How does a small protein grip a surface that is part oil and part charge? This site on a DUF1820 domain-containing protein from Gammaproteobacteria mixes aromatic and aliphatic side chains with exposed backbone and a proline-rich loop bearing lysines. Our starting point is a helical minibinder of 89 residues. Every structure here is a model, and every effect on binding is a computed estimate that no experiment has tested.

Target sequence: MSVMAVEEPIYRVVFVNQDKVYELYVRHVYQSDLWGFLELEGFVFGSRTELLVDPSEEKLRQQFGEVKRTYVPMHAVIRIDEVRQSGVAKISEAKGTITPFPVMPPKKST

Starting binder: NKFVKRFEKLLGGDAKLAEKQYDIAEYYFDYMWDEGKDYLSDKDWDQAYFYALTEAFMNGMTLTEDQVKELKKILRDMFAAFIKEKKAQ

Backbone model:
């Protein structure tokens, strides 16, 4: 019987930022004490198997590789999946995606 | 405008985003003041932080704990100054 290592869950988080869709793999997702935000911790960047380095994953590795924790508005999140293993982190164009952003209330006249 | 300069330093020297942050903060303050409030509850602060931090995020800024803390400090100083100005009129 092989050693039963209980792997910590990995979450695939997909969110929109500046007309781009980010797909990142993290070990922890929390609802933040910062109202309206999620916290993403423990970014996971896999070694590719045997293929060349994915340019978009390398860009994301450089952007998030030293990040301990980041904050993402909940309304920017498309989906969160618990997955068995990390995949390739991706950044792509947001085709036909509408990002619902909160609208500030209108000012009232005195 | 010393608050715009503080936002600019926080936002990596992005002067246009810094002006936007100032405008968002001023807009929200005026909205709360028009509601008859002369102080901000914890819930009001959560809303102010939400709008400001969401705008920074939507402009590509990576939100770190240090950046969140610094933005909160700038907003508190700015709103305190606005309240003082309003009460002096």
């Amino acid at each position: 019987m092989s050693v039963m290592a209980v792997e910590e869950p990995i979450y695939r988080v997909v969110f929109v930022n500046q007309d781009k869709v980010y797909e990142l793999y993290v070990r922890h997702v929390y609802q933040s004490d910062l109202w309206g935000f999620l916290e993403l911790e423990g970014f996971v960047f896999g070694s590719r198997t045997e293929l060349l380095v994915d340019p978009s994953e390398e860009k994301l590795r450089q952007q998030f590789g030293e990040v301990k924790r980041t904050y993402v508005p909940m309304h920017a999140v498309i989906r969160i999946d618990e997955v068995r293993q990390s995949g390739v982190a991706k950044i792509s164009e947001a085709k036909g995606t509408i990002t619902p952003f909160p609208v500030m209330p209108p000012k009232k006249s005195t | 405008n010393k608050f715009v300069k503080r936002f600019e330093k926080l936002l990596g020297g992005d002067a246009k985003l810094a002006e936007k942050q100032y405008d968002i903060a001023e807009y929200y303050f005026d909205y709360m003041w028009d509601e008859g409030k002369d102080y901000l509850s914890d819930k009001d602060w959560d809303q102010a932080y939400f709008y400001a931090l969401t705008e920074a995020f939507m402009n590509g800024m990576t939100l770190t704990e240090d950046q969140v803390k610094e933005l909160k400090k700038i907003l508190r100083d700015m709103f305190a100054a606005f309240i003082k100005e309003k009460k002096a009129q």

## Candidate 1: two phenylalanines

Would F50R+F57W be expected to raise or lower binding relative to the starting design? Lower it, most likely, and sharply. On the binder's third helix, Phe50 lies against a target patch including Trp35, Phe37 and His75, while Phe57 nestles among the target's Phe15, Asn17, Val72, Pro73 and Ala76. The variant cannot be placed reliably on the target. Burying arginine's charge or fitting the larger tryptophan could each be the obstacle.

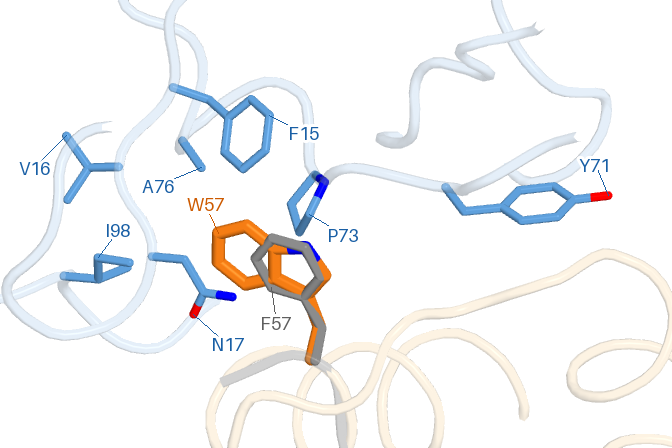
F57W near target Phe15, Asn17 and Pro73, with the old side chain gray, the new one orange and target residues blue. Here and below, any dashes link polar atoms that lie close in one sampled model; the text follows the consensus of the predictions, so the two can differ.

## Candidate 2: along the third helix

Is predicted binding stronger or weaker with D46V+N59E? Much weaker. The binder's Asp46 originally touches target Trp35, and its Asn59 makes a backbone hydrogen bond to target Gln18. Afterward no dependable bound arrangement emerges. Valine is a poor helix former and glutamate adds a charge, but the contacts cannot settle the cause.

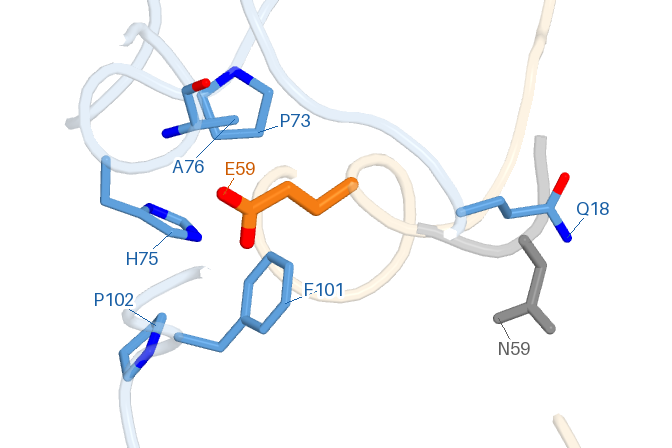
N59E laid onto the earlier design's pose, near target Gln18, Pro73 and Phe101.

## Candidate 3: a lysine and a methionine

How does K43E+M58N compare with the starting design? It is predicted to outperform it by a wide margin, and becomes the working design. Both mutations lie in the third helix. Position 43 reverses charge with no steady target contact before or after. Met58 rests on target Phe101, whereas Asn58 only grazes that ring and the target's Asn17 and Gln18. A small amide may suit this partly polar spot, though the contacts alone do not explain so large a gain.

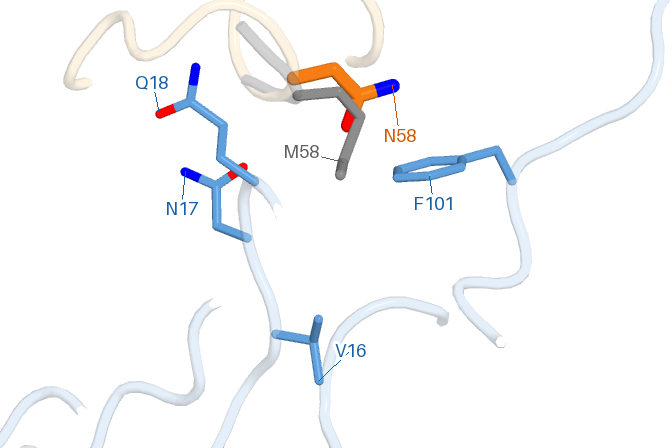
M58N beside target Asn17, Gln18 and Phe101.

## Candidate 4: a charge and a ring

Is E35K+F57I a gain, a loss or a wash? A large predicted loss, with no trustworthy placement on the target. Binder Glu35, in the second helix, has no steady partner in the current model, so suspicion falls on Phe57. Short, branched isoleucine probably cannot cover the target's Phe15, Val72 and Pro73 as a flat ring does.

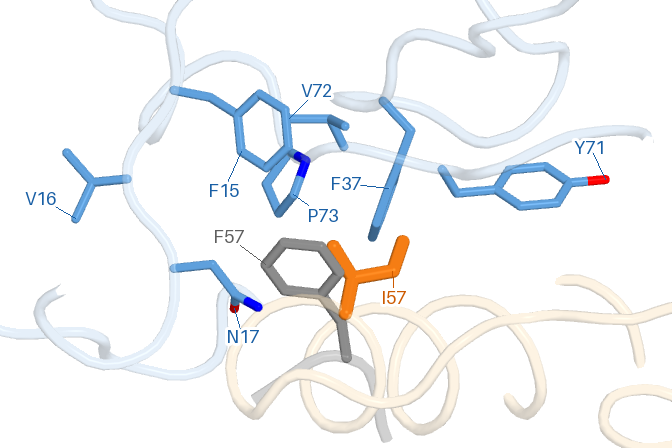
F57I among target Phe15, Asn17, Val72 and Pro73.

## Candidate 5: the second and fourth helices

Should we expect E19K+Q67I to raise or lower binding? Raise it, most likely. Neither binder position holds a steady contact with the target, before or after, so any benefit is presumably indirect, perhaps through charge balance or the binder's own fold. Both mutations join K43E+M58N in the working design.

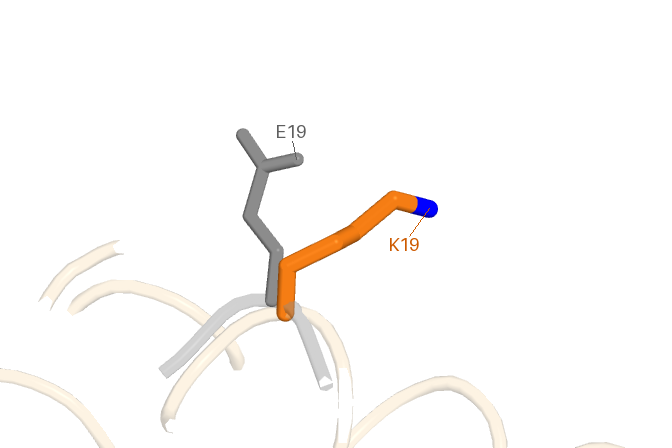
E19K, with no target residue near enough to draw.

## Candidate 6: a helix and a loop

Does Y27E+T62P make predicted binding stronger or weaker? Far weaker. Binder Tyr27, on the second helix, lies along the target from Met104 to Lys107 and hydrogen-bonds to that backbone; glutamate keeps only the Met104 contact. In the binder's loop, Thr62 hydrogen-bonds to target Gln63 and touches target Phe64, while proline does neither. Two attachments give way together, so we cannot divide the blame from this pair.

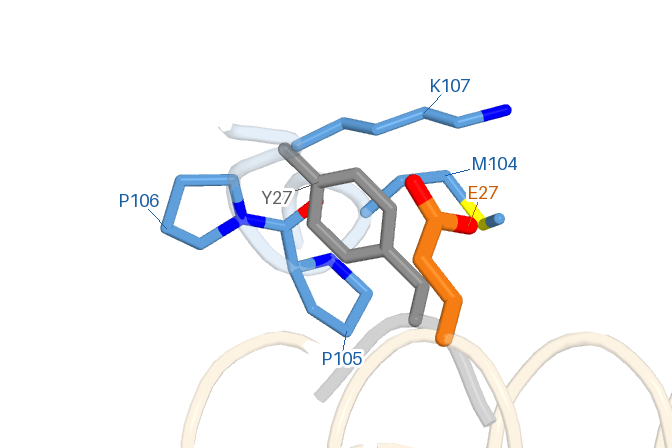
Y27E alongside target Met104, Pro105, Pro106 and Lys107.

## Candidate 7: two larger side chains

How does I24W+N58K measure up to the working design? It probably matches it in predicted binding, and is not kept. In the second helix, Trp24 meets target Pro105 where Ile24 meets target Met104. Lys58, like the asparagine it replaces, only brushes the target. The binder's Phe50 and Thr54 gain contacts while its Tyr27 loses some, which may even out.

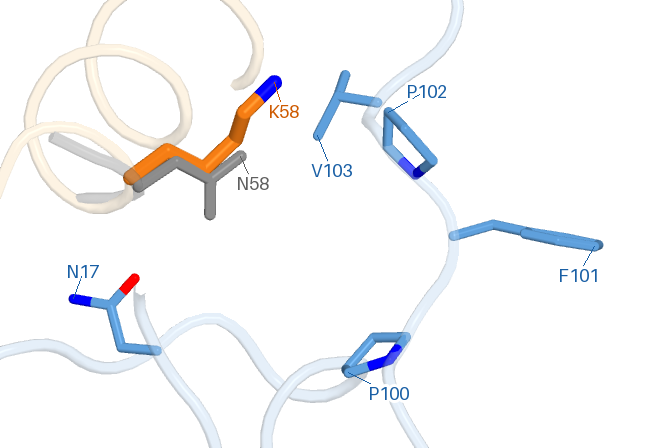
N58K near target Asn17, Phe101 and Pro102.

## Candidate 8: exchanging rings

Gain, loss or wash for Y31F+F57H? A heavy loss, by the prediction. Binder Phe31 keeps the tyrosine's contact with target Pro105. His57 stays in place but gives up target Ala76 and the backbone hydrogen bond to target Asn17, and the bond from binder Asn59 to target Gln18 also goes. The smaller, more polar ring seems a poor match for this largely nonpolar pocket.

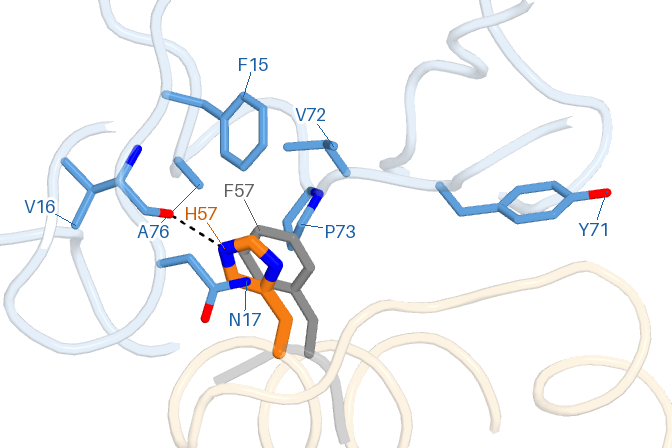
F57H among target Phe15, Asn17, Pro73 and Ala76.

## Candidate 9: two positive charges

Would E35K+L63R be expected to raise binding or lower it? Lower it greatly, and the model finds no convincing complex. In the working design, Glu35 now pairs with target Lys108, which a lysine would tend to repel. Leu63, in the binder's loop, sits against target Phe37 and Tyr71, with backbone hydrogen bonds to the target strand at Thr70 and Tyr71. Arginine there would plausibly bring a charge into a spot sheltered from water.

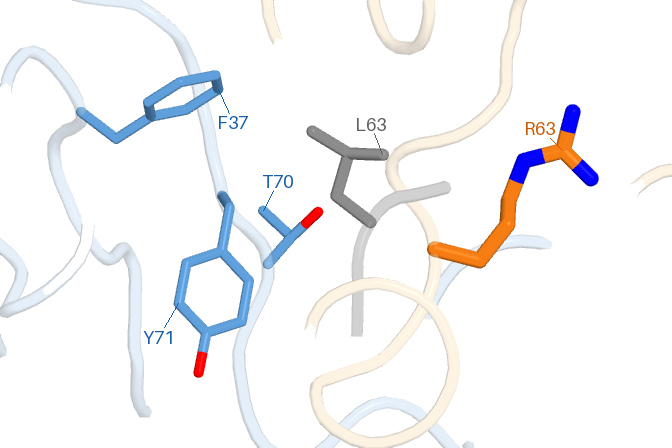
L63R beside target Phe37, Thr70 and Tyr71.

## Candidate 10: two tryptophans

Which word fits the modelled binding of L53W+V68W, stronger or weaker? Weaker, by a long way. On the third helix, Trp53 retains leucine's contacts with target Leu34 and Phe37. On the fourth, Trp68 keeps target Leu34 but loses target Tyr71. Binder Leu63 also loses its contact with target Phe37 and its backbone pairing with Tyr71, suggesting that the added bulk pries the loop away.

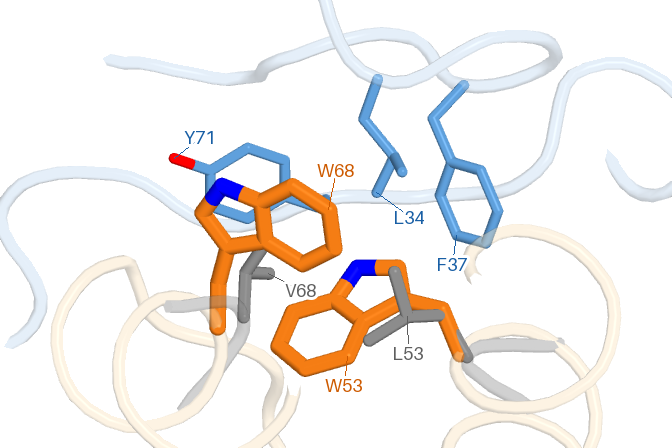
L53W+V68W around target Leu34, Phe37 and Tyr71.

## Candidate 11: two hydroxyl groups

How does Y27L+T62H fare against the working design? It is predicted to underperform badly. Leu27 reaches only target Met104 and has no hydroxyl to offer the neighboring backbone. His62 still touches target Phe64 but lacks threonine's hydrogen bond to target Gln63. Some packing survives at both positions, so the missing polar bonds are plausible culprits.

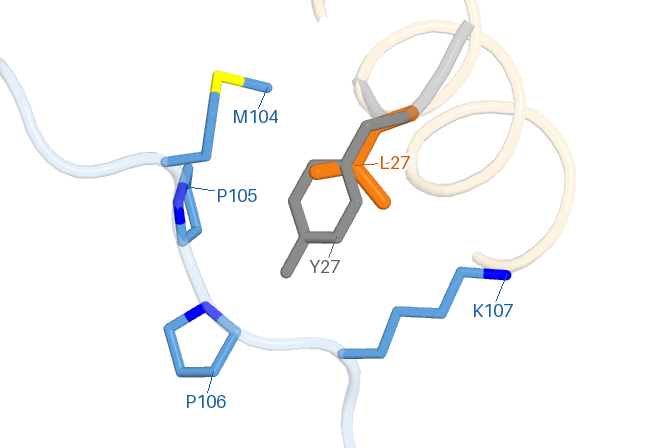
Y27L alongside the target stretch from Met104 to Lys107.

## Candidate 12: arginine and phenylalanine

Do we call E35R+L53F a gain, a loss or a wash? A predicted wash, so the working design stands. Phe53 covers target Leu34 and Phe37 just as leucine does. Arg35 forfeits the salt bridge to target Lys108, which suggests that this bridge is dispensable and makes L63R the likelier problem in candidate 9.

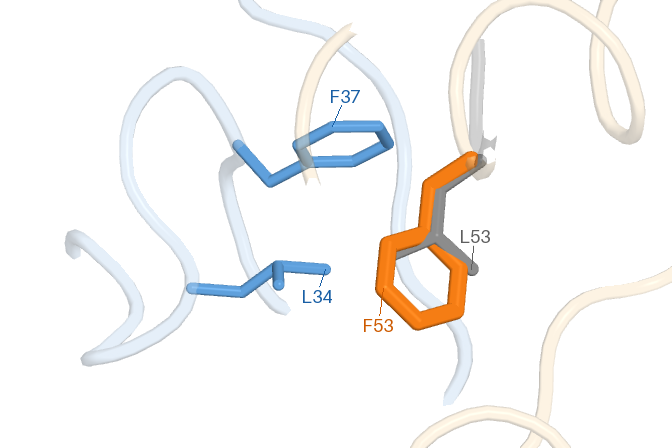
L53F against target Leu34 and Phe37.

## Candidate 13: aspartate and proline

Is E35D+T62P expected to raise or lower binding? Lower it, most likely. Asp35 preserves the salt bridge to target Lys108, but Pro62 again lets go of target Gln63 and Phe64, and binder Phe57 loses its backbone bond to target Asn17. Proline lacks a hydroxyl and restricts the loop's shape, making it the more probable cause.

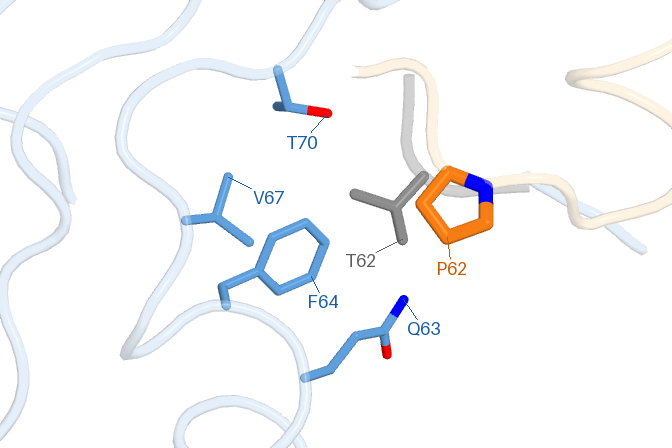
T62P near target Gln63 and Phe64.

## Candidate 14: one tyrosine out, another in

Stronger or weaker with Y51L+T62Y? Much weaker, according to the model. Tyr51, on the binder's third helix, leans on target Phe101 and Met104, whereas leucine scarcely reaches that loop. Tyr62 touches target Gln63 and Phe64 without threonine's hydrogen bond, perhaps because its hydroxyl sits too far out. Binder Tyr27 also loses part of its hold, so several changes may contribute.

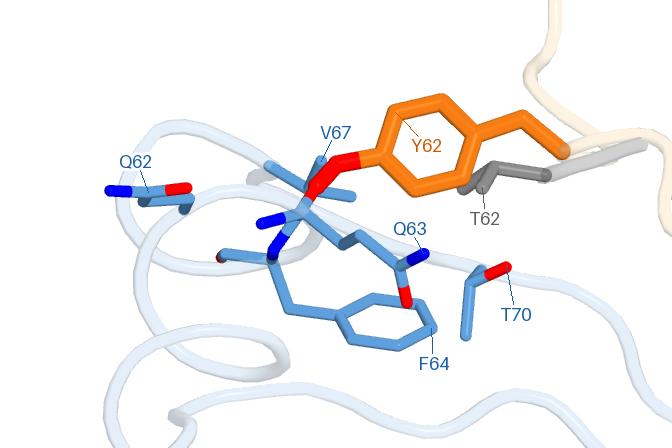
T62Y near target Gln63, Phe64 and Val67.

## Candidate 15: one helical turn apart

Where does Y31A+D34L stand relative to the working design? About level in the prediction, and it is set aside. Ala31 gives up the ring's contact with target Pro105, while Leu34 settles against target Lys107, replacing an aspartate that only skims target Lys108. Binder Glu35 loses its salt bridge, but binder Tyr51 picks up target Pro105, so new packing may offset the losses.

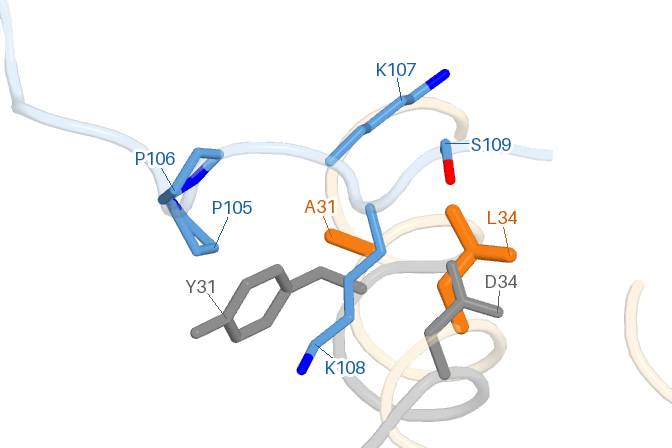
Y31A+D34L beside target Pro105, Lys107 and Lys108.

## Candidate 16: an acid and an amide

What about Y27E+D46N: gain, loss or wash? A computed wash, leaving the working design unchanged. Glu27 touches target Pro105 and Lys107 without tyrosine's hydrogen bonds, and Asn46 keeps aspartate's contact with target Trp35. Recall that Y27E also appears in candidate 6. Its tolerance here points toward T62P in that loss, although D46N could be compensating.

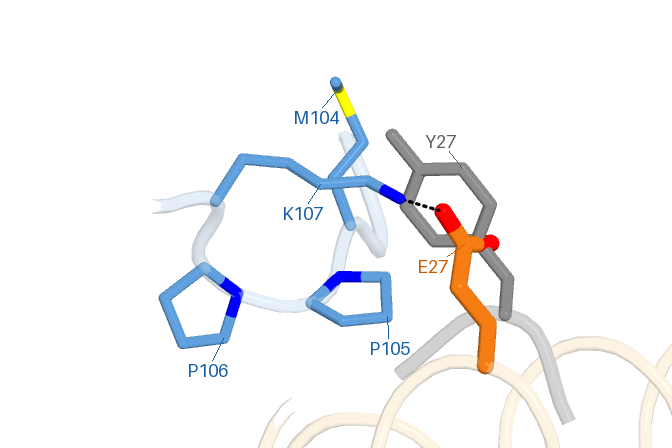
Y27E near target Met104, Pro105 and Lys107.

## Candidate 17: phenylalanine and alanine

Would we expect Y28F+E65A to raise or lower binding? Neither; it would likely stay about the same, and the pair is not adopted. Phe28 sits more fully on target Met104 than the tyrosine does, while Ala65, in the fourth helix, drops the salt bridge to target Arg69. Either that bridge is worth little or the new packing repays it.

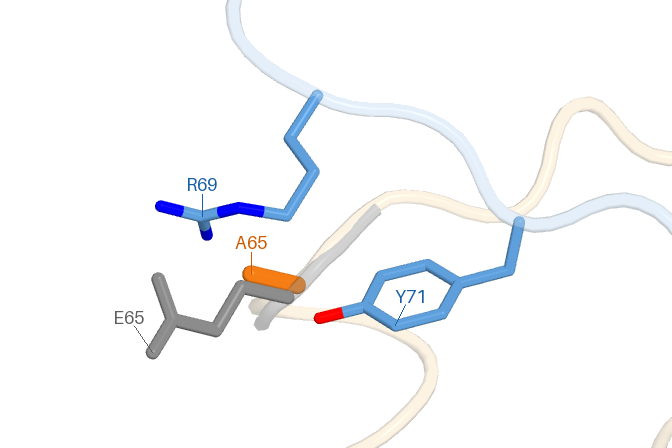
E65A beside target Arg69 and Tyr71.

## Candidate 18: within the loop

Is modelled binding stronger or weaker with G60S+L63Y? Far weaker, with no reliable docking arrangement. Binder Gly60 hardly meets target Asn17 and Gln18, but glycine can permit turns that serine resists. Tyrosine may also be too large for Leu63's seat against target Phe37 and Tyr71. Either could disturb the loop's backbone bonds to the target.

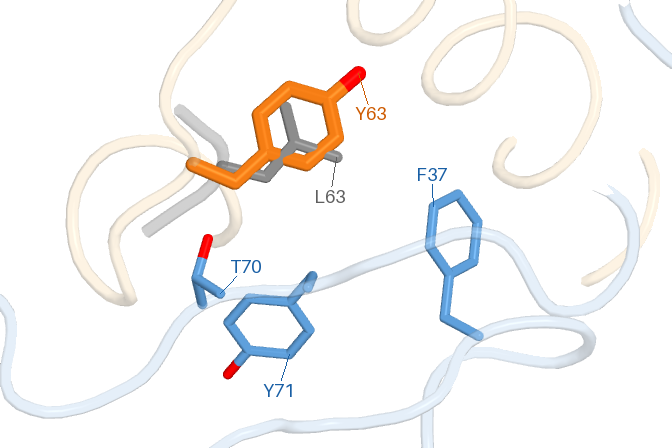
L63Y beside target Phe37, Thr70 and Tyr71.

## What does this target want?

The best design overall is candidate 5, carrying E19K+K43E+M58N+Q67I. It is predicted to bind far better than the start, and its interface is modelled with confidence.

Final binder: NKFVKRFEKLLGGDAKLAKKQYDIAEYYFDYMWDEGKDYLSDEDWDQAYFYALTEAFNNGMTLTEDIVKELKKILRDMFAAFIKEKKAQ

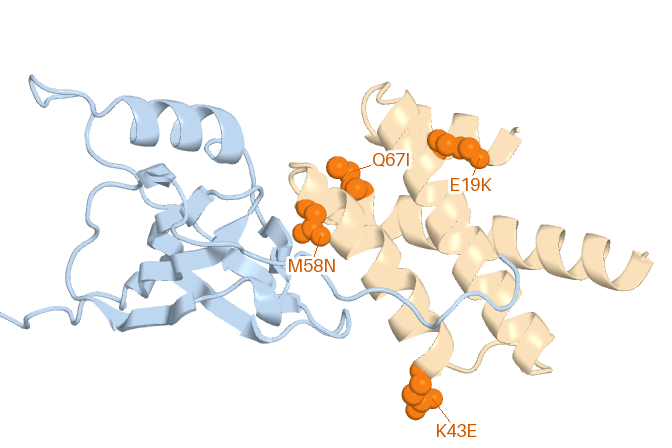
The final complex, with the target pale blue, the binder pale orange and side chains that differ from the start as orange spheres.

The predictions favor a hydrophobic center of well-fitted side chains: binder Phe50 against target Trp35 and Phe37, binder Phe57 among target Phe15, Val72 and Pro73, and binder Leu63 where the loop pairs with the target strand at Tyr71. Beside these, they favor threonine at binder position 62, since every candidate replacing it loses the hydrogen bond to target Gln63 and fares worse. Leucine or phenylalanine serves at binder position 53, and keeping Tyr51 and a compact Val68 looks prudent.

The binder's contacts along the target's proline-rich loop seem more negotiable, as do its salt bridges to target Lys108 and Arg69. The predicted gains come from positions that end up with little or no target contact. Because the mutations come in pairs, each of these assignments is an inference. Taken together, the predictions favor varying the periphery while avoiding charge at binder positions 50 and 63, substitutes for Phe57, proline at 62, tyrosine at 63 and paired tryptophans at 53 and 68.